# Substitutions in a minibinder against cyanobacterial ferredoxin

Target, ferredoxin from Cyanobacteriota: MANIKFVKENKEVIAADGANLRLKALENRIDLYTFSGKMMNCGGYGQCGTCIVEIVEGSENLSPRTDFENRKLKKKPENYRLACQATVNGPVSVKTKP

Starting binder: SFFERFRRAILSADSIEVAKRVIRRHVRELRRMYRRNGFSDEEVRYYHREMHRVARIFARKFGVSEEEAHDIFIEIMEEFD

Folding the sequences together gives this model.
Amino acid sequence: MANIKFVKENKEVIAADGANLRLKALENRIDLYTFSGKMMNCGGYGQCGTCIVEIVEGSENLSPRTDFENRKLKKKPENYRLACQATVNGPVSVKTKP
Amino acid sequence: SFFERFRRAILSADSIEVAKRVIRRHVRELRRMYRRNGFSDEEVRYYHREMHRVARIFARKFGVSEEEAHDIFIEIMEEFD
């Protein structure tokens, strides 16, 4: 089981290991997307770059950054992820719309 | 309607650079609507669908992939975040 803390929302979510971060955020009504993301997101298929989050703690508990993430986030710090590409396998603290 | 006019303006654009100005103009107006009133869940779904349609029309007109068109739209919309 993995504890996901959404720091801006001050909300904790319990998820099974292997959970998709984007889906868990949306299932729990976390306001994941900016205006641009709300209008243009790809639905989590790894085709855009709008589900951006900052991992405050627990980056080691997420699946590795994908090649897609490396391309879309190359100008961002290493603790930035695309929520649709991140699988959660342990405790993590997440900041939306960084 | 707003999206009918948006689509027609894209189809009338003679270059990608002109089309980008069209996108910026319409996104600015949509952003103003969002800032003023927010969007209900139903409005978000509708605007999301319509924005994807405009991006597909852009892609077909200018011979770029849908991913490239999407990236262009996202980059422009991020100016207004």

All structures and outcomes here are computed predictions, and none has been measured.

Step 1. The starting binder, the first incumbent, receives R31E, H48M and D71S. R31 rests on target F35, H48 touches target M39 and M40 and hydrogen-bonds to the N41 backbone, and D71 pairs with target K72. The modelled interface deteriorates. The salt bridge and the backbone bonds from binder positions 48 and 52 disappear, a plausible cost of losing polar side chains.

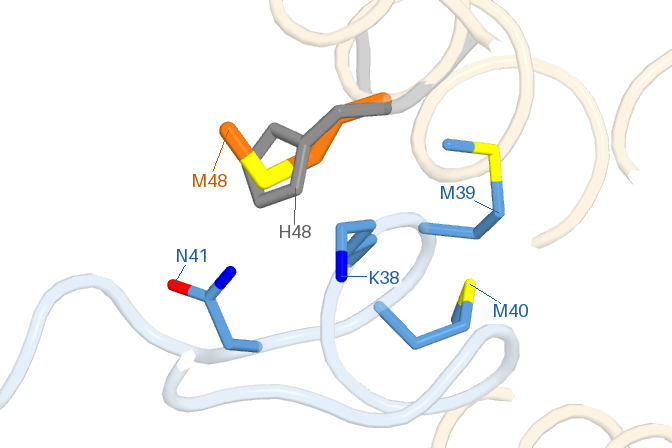
H48M beside target K38 to N41, with the old side chain gray, the new one orange and target residues blue. Here and below, any dashes link polar atoms that lie close in one sampled model; some don't hold up in repeat predictions, and the text doesn't count them.

Step 2. H70V, M77Q and E78F alter helix 4, where H70 touches target M40, M77 covers target F35, S36, M39 and M40, and E78 grazes target S36. The variant ranks lower. F78 reaches target T50, but Q77 contacts only S36, probably leaving a hydrophobic patch poorly covered.

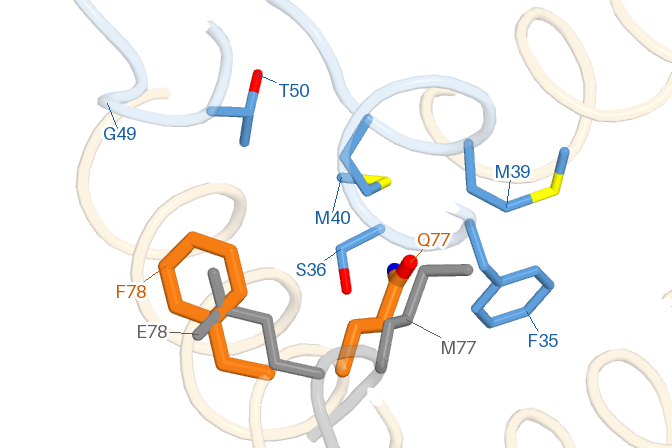
M77Q and E78F near target F35, S36, M39, M40 and T50.

Step 3. H48Q and H70Y replace two histidines touching target M40, while D81P removes a terminal aspartate bonded to target T34 and S36. Predicted affinity decreases. Y70 retains M40 and Q48 shifts its bond from the target's N41 backbone to that of K38. Proline lacks aspartate's hydrogen-bonding side chain, which likely frees the terminus.

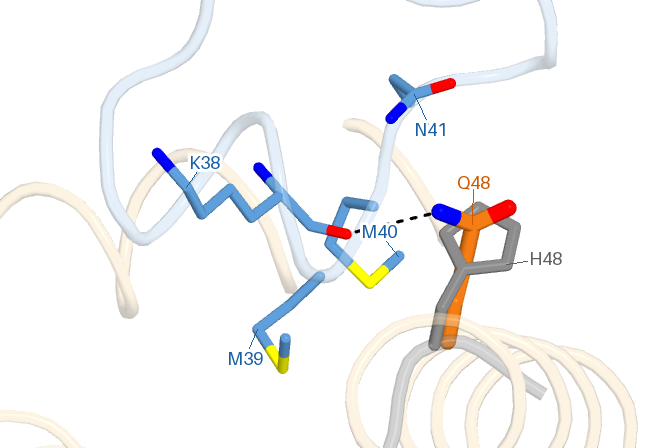
H48Q with target K38 to N41.

Step 4. F39I changes a loop residue on target M39, and M51V and F73H change two residues on target M40. The predicted loss is large. All three keep their partners, but binder H52 loses M40. Smaller or more polar side chains may enclose the methionines less well.

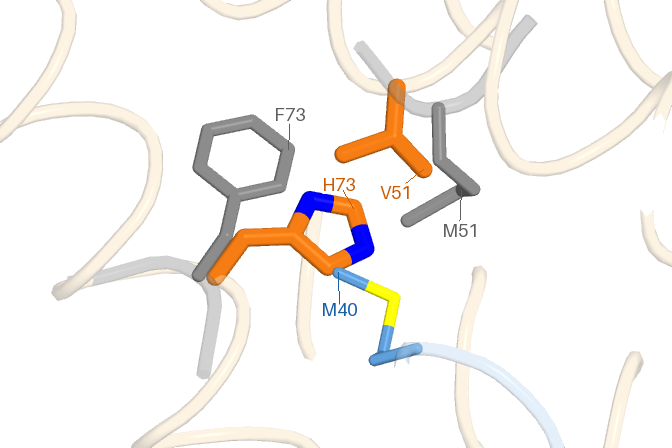
M51V and F73H around target M40, with the old binder laid onto the new pose.

Step 5. M51F, D71Y and E78M replace residues that respectively touch target M40, pair with target K72 and skim target S36. The result is inferior by the score. F51 spans both target methionines, but Y71 cannot form the salt bridge, and binder V27 and L30 leave target F35. Either loss could outweigh the added packing.

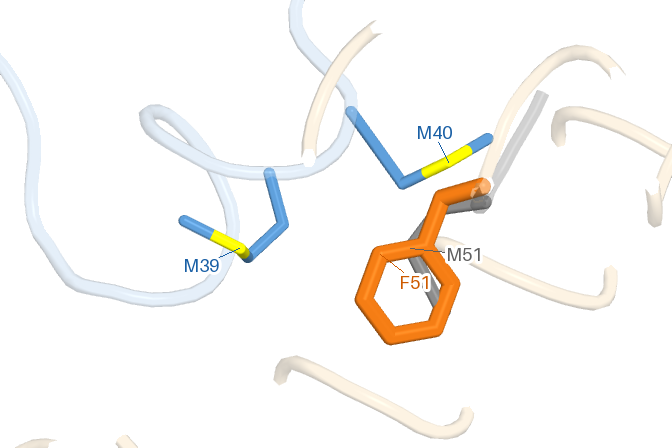
M51F against target M39 and M40.

Step 6. The substitutions are L30G, Y34F, V44A and E78N. L30 and Y34 lie against target F35, Y34 also meets target K38, and V44 and E78 are peripheral. The modelled interface deteriorates sharply. N78 bonds to target S36, but binder positions 27, 30 and 34 all disengage. Glycine removes a side chain and may destabilize helix 2.

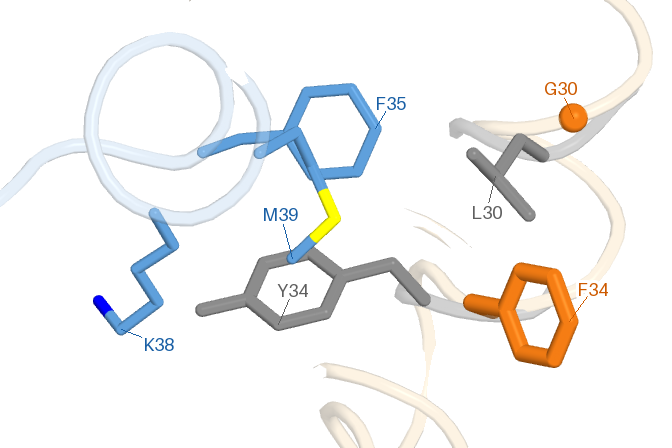
Y34F and L30G near target F35, K38 and M39.

Step 7. H48D and H52N replace the histidines bonded to the target backbone around M40 and N41. E67D shortens the partner of target R71, and D81W replaces that of target T34 and S36. The variant ranks far lower. The model cannot place it reliably, so contacts offer no explanation, although several polar anchors change at once.

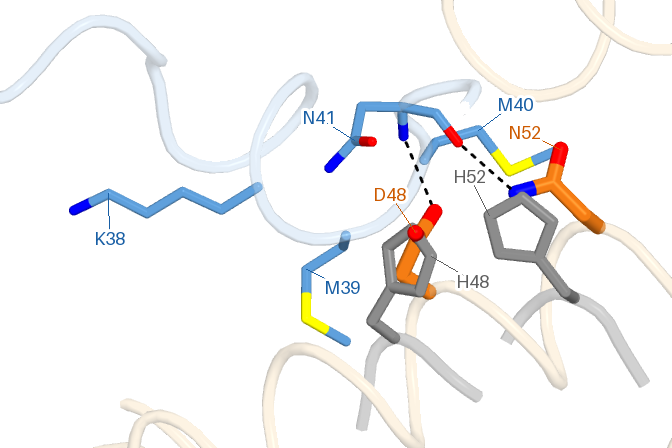
H48D and H52N with target K38 to N41.

Step 8. The still unchanged incumbent receives R49H and E68R, at positions without stable target contact, and H70R, at a residue touching target M40. Predicted affinity increases, and all three are carried forward. R70 keeps M40 and adds a hydrogen bond to target Q47, suiting arginine's long stem and polar tip. This may explain the gain, though indirect effects of the other two remain possible.

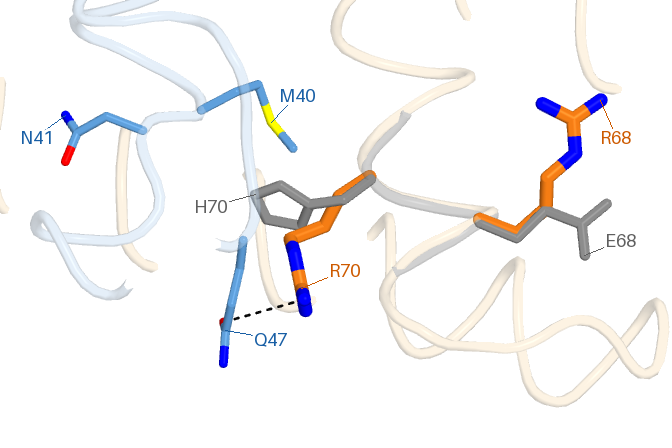
H70R and E68R with target M40, N41 and Q47.

Step 9. L30M, V44Y, H48Y and D81N follow. L30 now touches target F35 and M39, V44 brushes target K38 and M39, H48 bonds to target N41, and D81 holds target T34 and S36. The outcome is a predicted loss. Y44 adds a bond to the K38 backbone, but Y48 gives up target M40 and binder Y47 leaves M39, perhaps through crowding by the new rings.

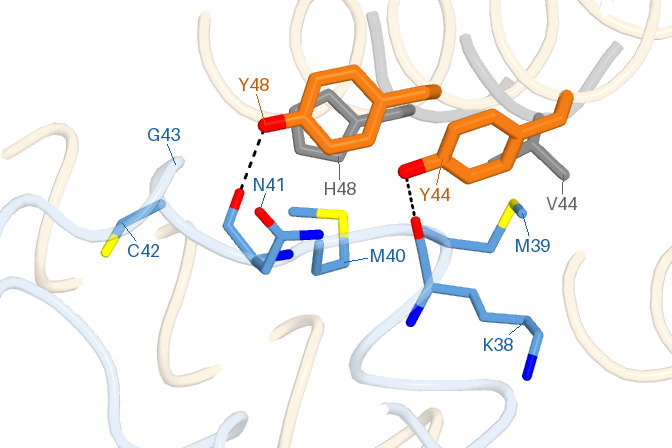
H48Y and V44Y along target K38 to G43.

Step 10. L30Q and R31H alter two neighbours of target F35, and I74M alters a residue on target M40 and T50. This design ranks below the incumbent. The substituted positions keep their partners and M74 adds target S36, but the salt bridge from binder D71 to target K72 breaks. The contacts do not single out a cause.

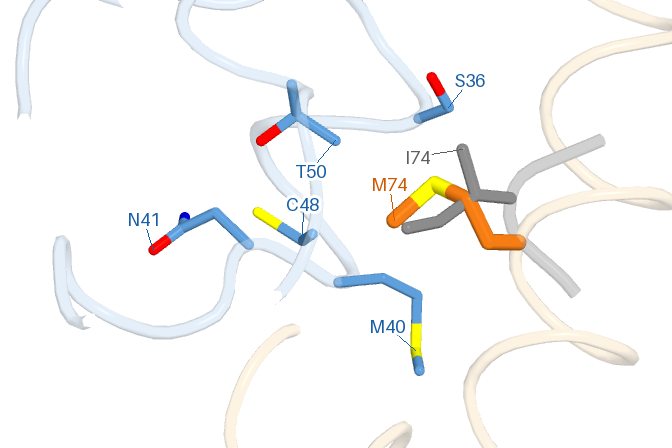
I74M among target S36, M40, N41, C48 and T50.

Step 11. H48Y, M51L and I74L change three residues that all touch target M40. Predicted affinity falls steeply. None of the replacements retains that contact, and binder H52 loses both backbone bonds. Poor enclosure of M40 is the likely reason.

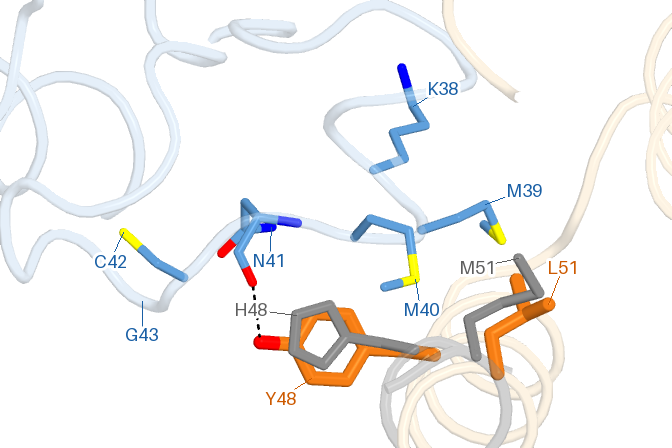
H48Y and M51L beside target K38 to G43.

Step 12. Y34F, H48N and I74L affect contacts with target F35 and K38, M39 to N41, and M40 and T50, respectively. The modelled interface deteriorates. F34 and L74 keep their partners, and N48 bonds to the target backbone at K38, M39 and N41. Binder H52 and R70 each lose a hydrogen bond, however, which may offset this.

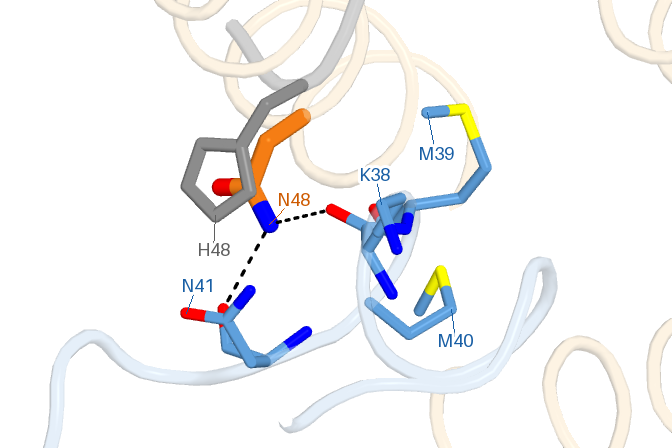
H48N with target K38 to N41.

Step 13. The substitutions are F39L, E67R, I74Y and M77K. F39 touches target M39, E67 grazes target Q47, I74 meets target M40 and T50, and M77 covers the target's F35 patch. The variant is far inferior by the score. K77 bonds to the target backbone but abandons F35 and M39, L39 scarcely reaches M39, and Y74 leaves T50. Charge probably suits this hydrophobic patch poorly.

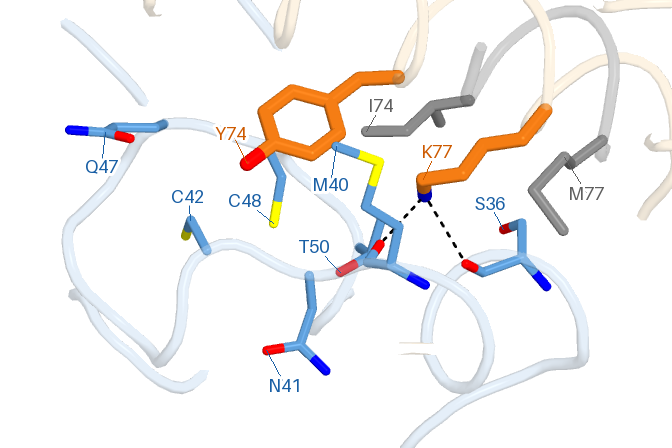
M77K and I74Y near target S36, M40, N41, Q47, C48 and T50.

Step 14. L30V shortens a residue on target F35 and M39, while F73L and I74M replace two on target M40. A large predicted loss results. V30 loses M39, binder H52 stops packing against M40, and binder R70 releases target Q47. L73 and M74 still touch M40, so the contacts explain the size only partly; the F73 ring may matter, as in step 4.

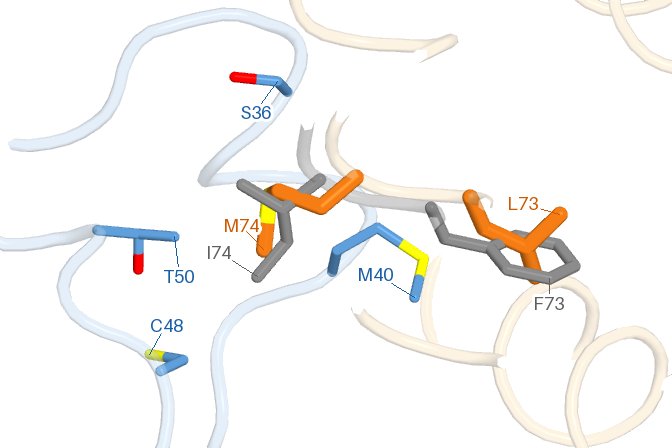
I74M and F73L with target S36, M40, C48 and T50.

Step 15. L30Y enlarges a residue on target F35 and M39. V44I, A55L and E67V replace residues at the fringes of target K38, M40 and Q47, respectively. The design ranks lower. I44 and L55 make fuller contact, but binder H52 loses both backbone bonds, suggesting that added bulk displaces it.

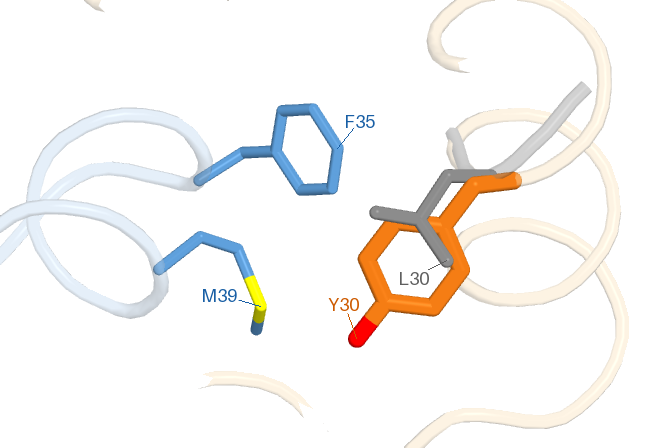
L30Y against target F35 and M39.

Step 16. R31Y, V44L, H48N and M77I are combined. R31 touches target F35, V44 skims target K38, H48 bonds to target N41, and M77 covers target F35, S36, M39 and M40. The modelled interface improves, and this design becomes the incumbent. Y31 stays on F35, L44 packs against K38, I77 retains all four partners, and binder E67 pairs with target R71 and K72. N48 makes the three backbone bonds seen in step 12, but here binder H52 keeps both of its own. That fuller network may help, although no substitution is isolated.

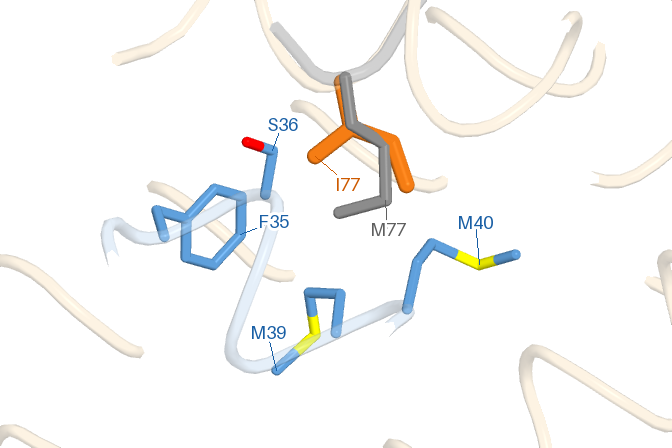
M77I against target F35, S36, M39 and M40.

Step 17. E67V and D71P replace the partners of target R71 and K72, F73D a residue on target M40, and D81N the anchor at target T34 and S36. Predicted affinity decreases greatly. The salt bridges vanish, and N81 keeps its side-chain partners but loses its bonds to the target backbone. Proline probably distorts helix 4, and D73 places a charge against methionine.

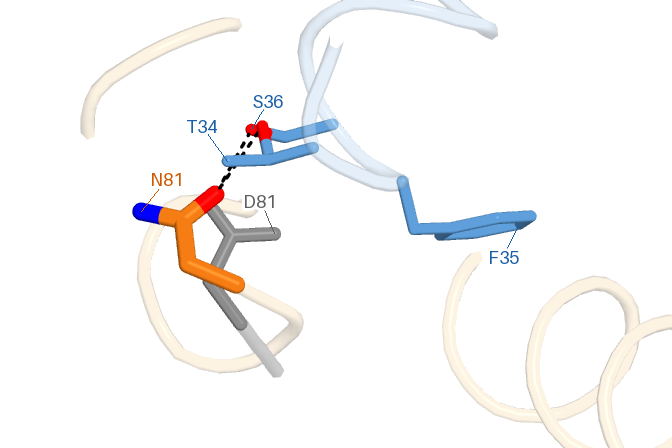
D81N beside target T34, F35 and S36.

The best design is that of step 16, which ranks far above the start and has a confidently predicted interface. It carries R31Y, V44L, H48N, R49H, E68R, H70R and M77I.

Final binder: SFFERFRRAILSADSIEVAKRVIRRHVRELYRMYRRNGFSDEELRYYNHEMHRVARIFARKFGVSEERARDIFIEIIEEFD

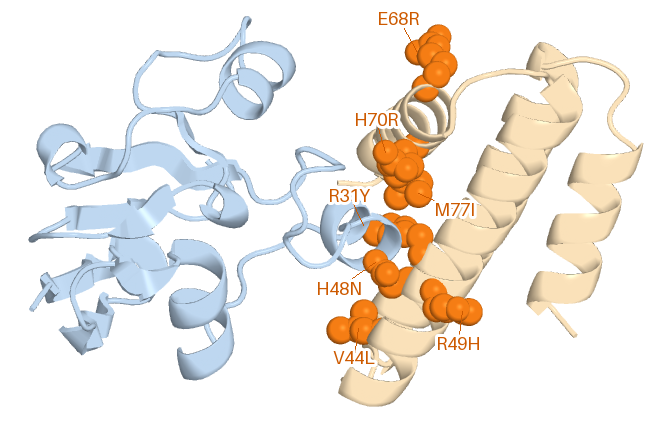
The final complex, with the target pale blue, the binder pale orange and side chains that differ from the start as orange spheres.

The predictions favor hydrophobic enclosure of target F35, M39 and M40. Binder aromatics Y31, Y34 and F80 cover F35, while F39 and Y47 meet M39. M51, F73 and I74 surround M40, and nonpolar I77 touches all three target residues.

Around this core, they favor polar side chains: N48 and H52 for the exposed target backbone from K38 to N41, R70 for target Q47, and D81 for target T34 and S36. Acidic E67 and D71 complement target R71 and K72.

Designs rank lower when they carry polar residues at binder position 77, lose the ring or hydrophobicity of F73, put glycine or proline in an interface helix, or break the H52 bonds or the D71 salt bridge. Because substitutions always come in groups, these preferences are inferences, and extra contacts alone do not ensure a predicted gain.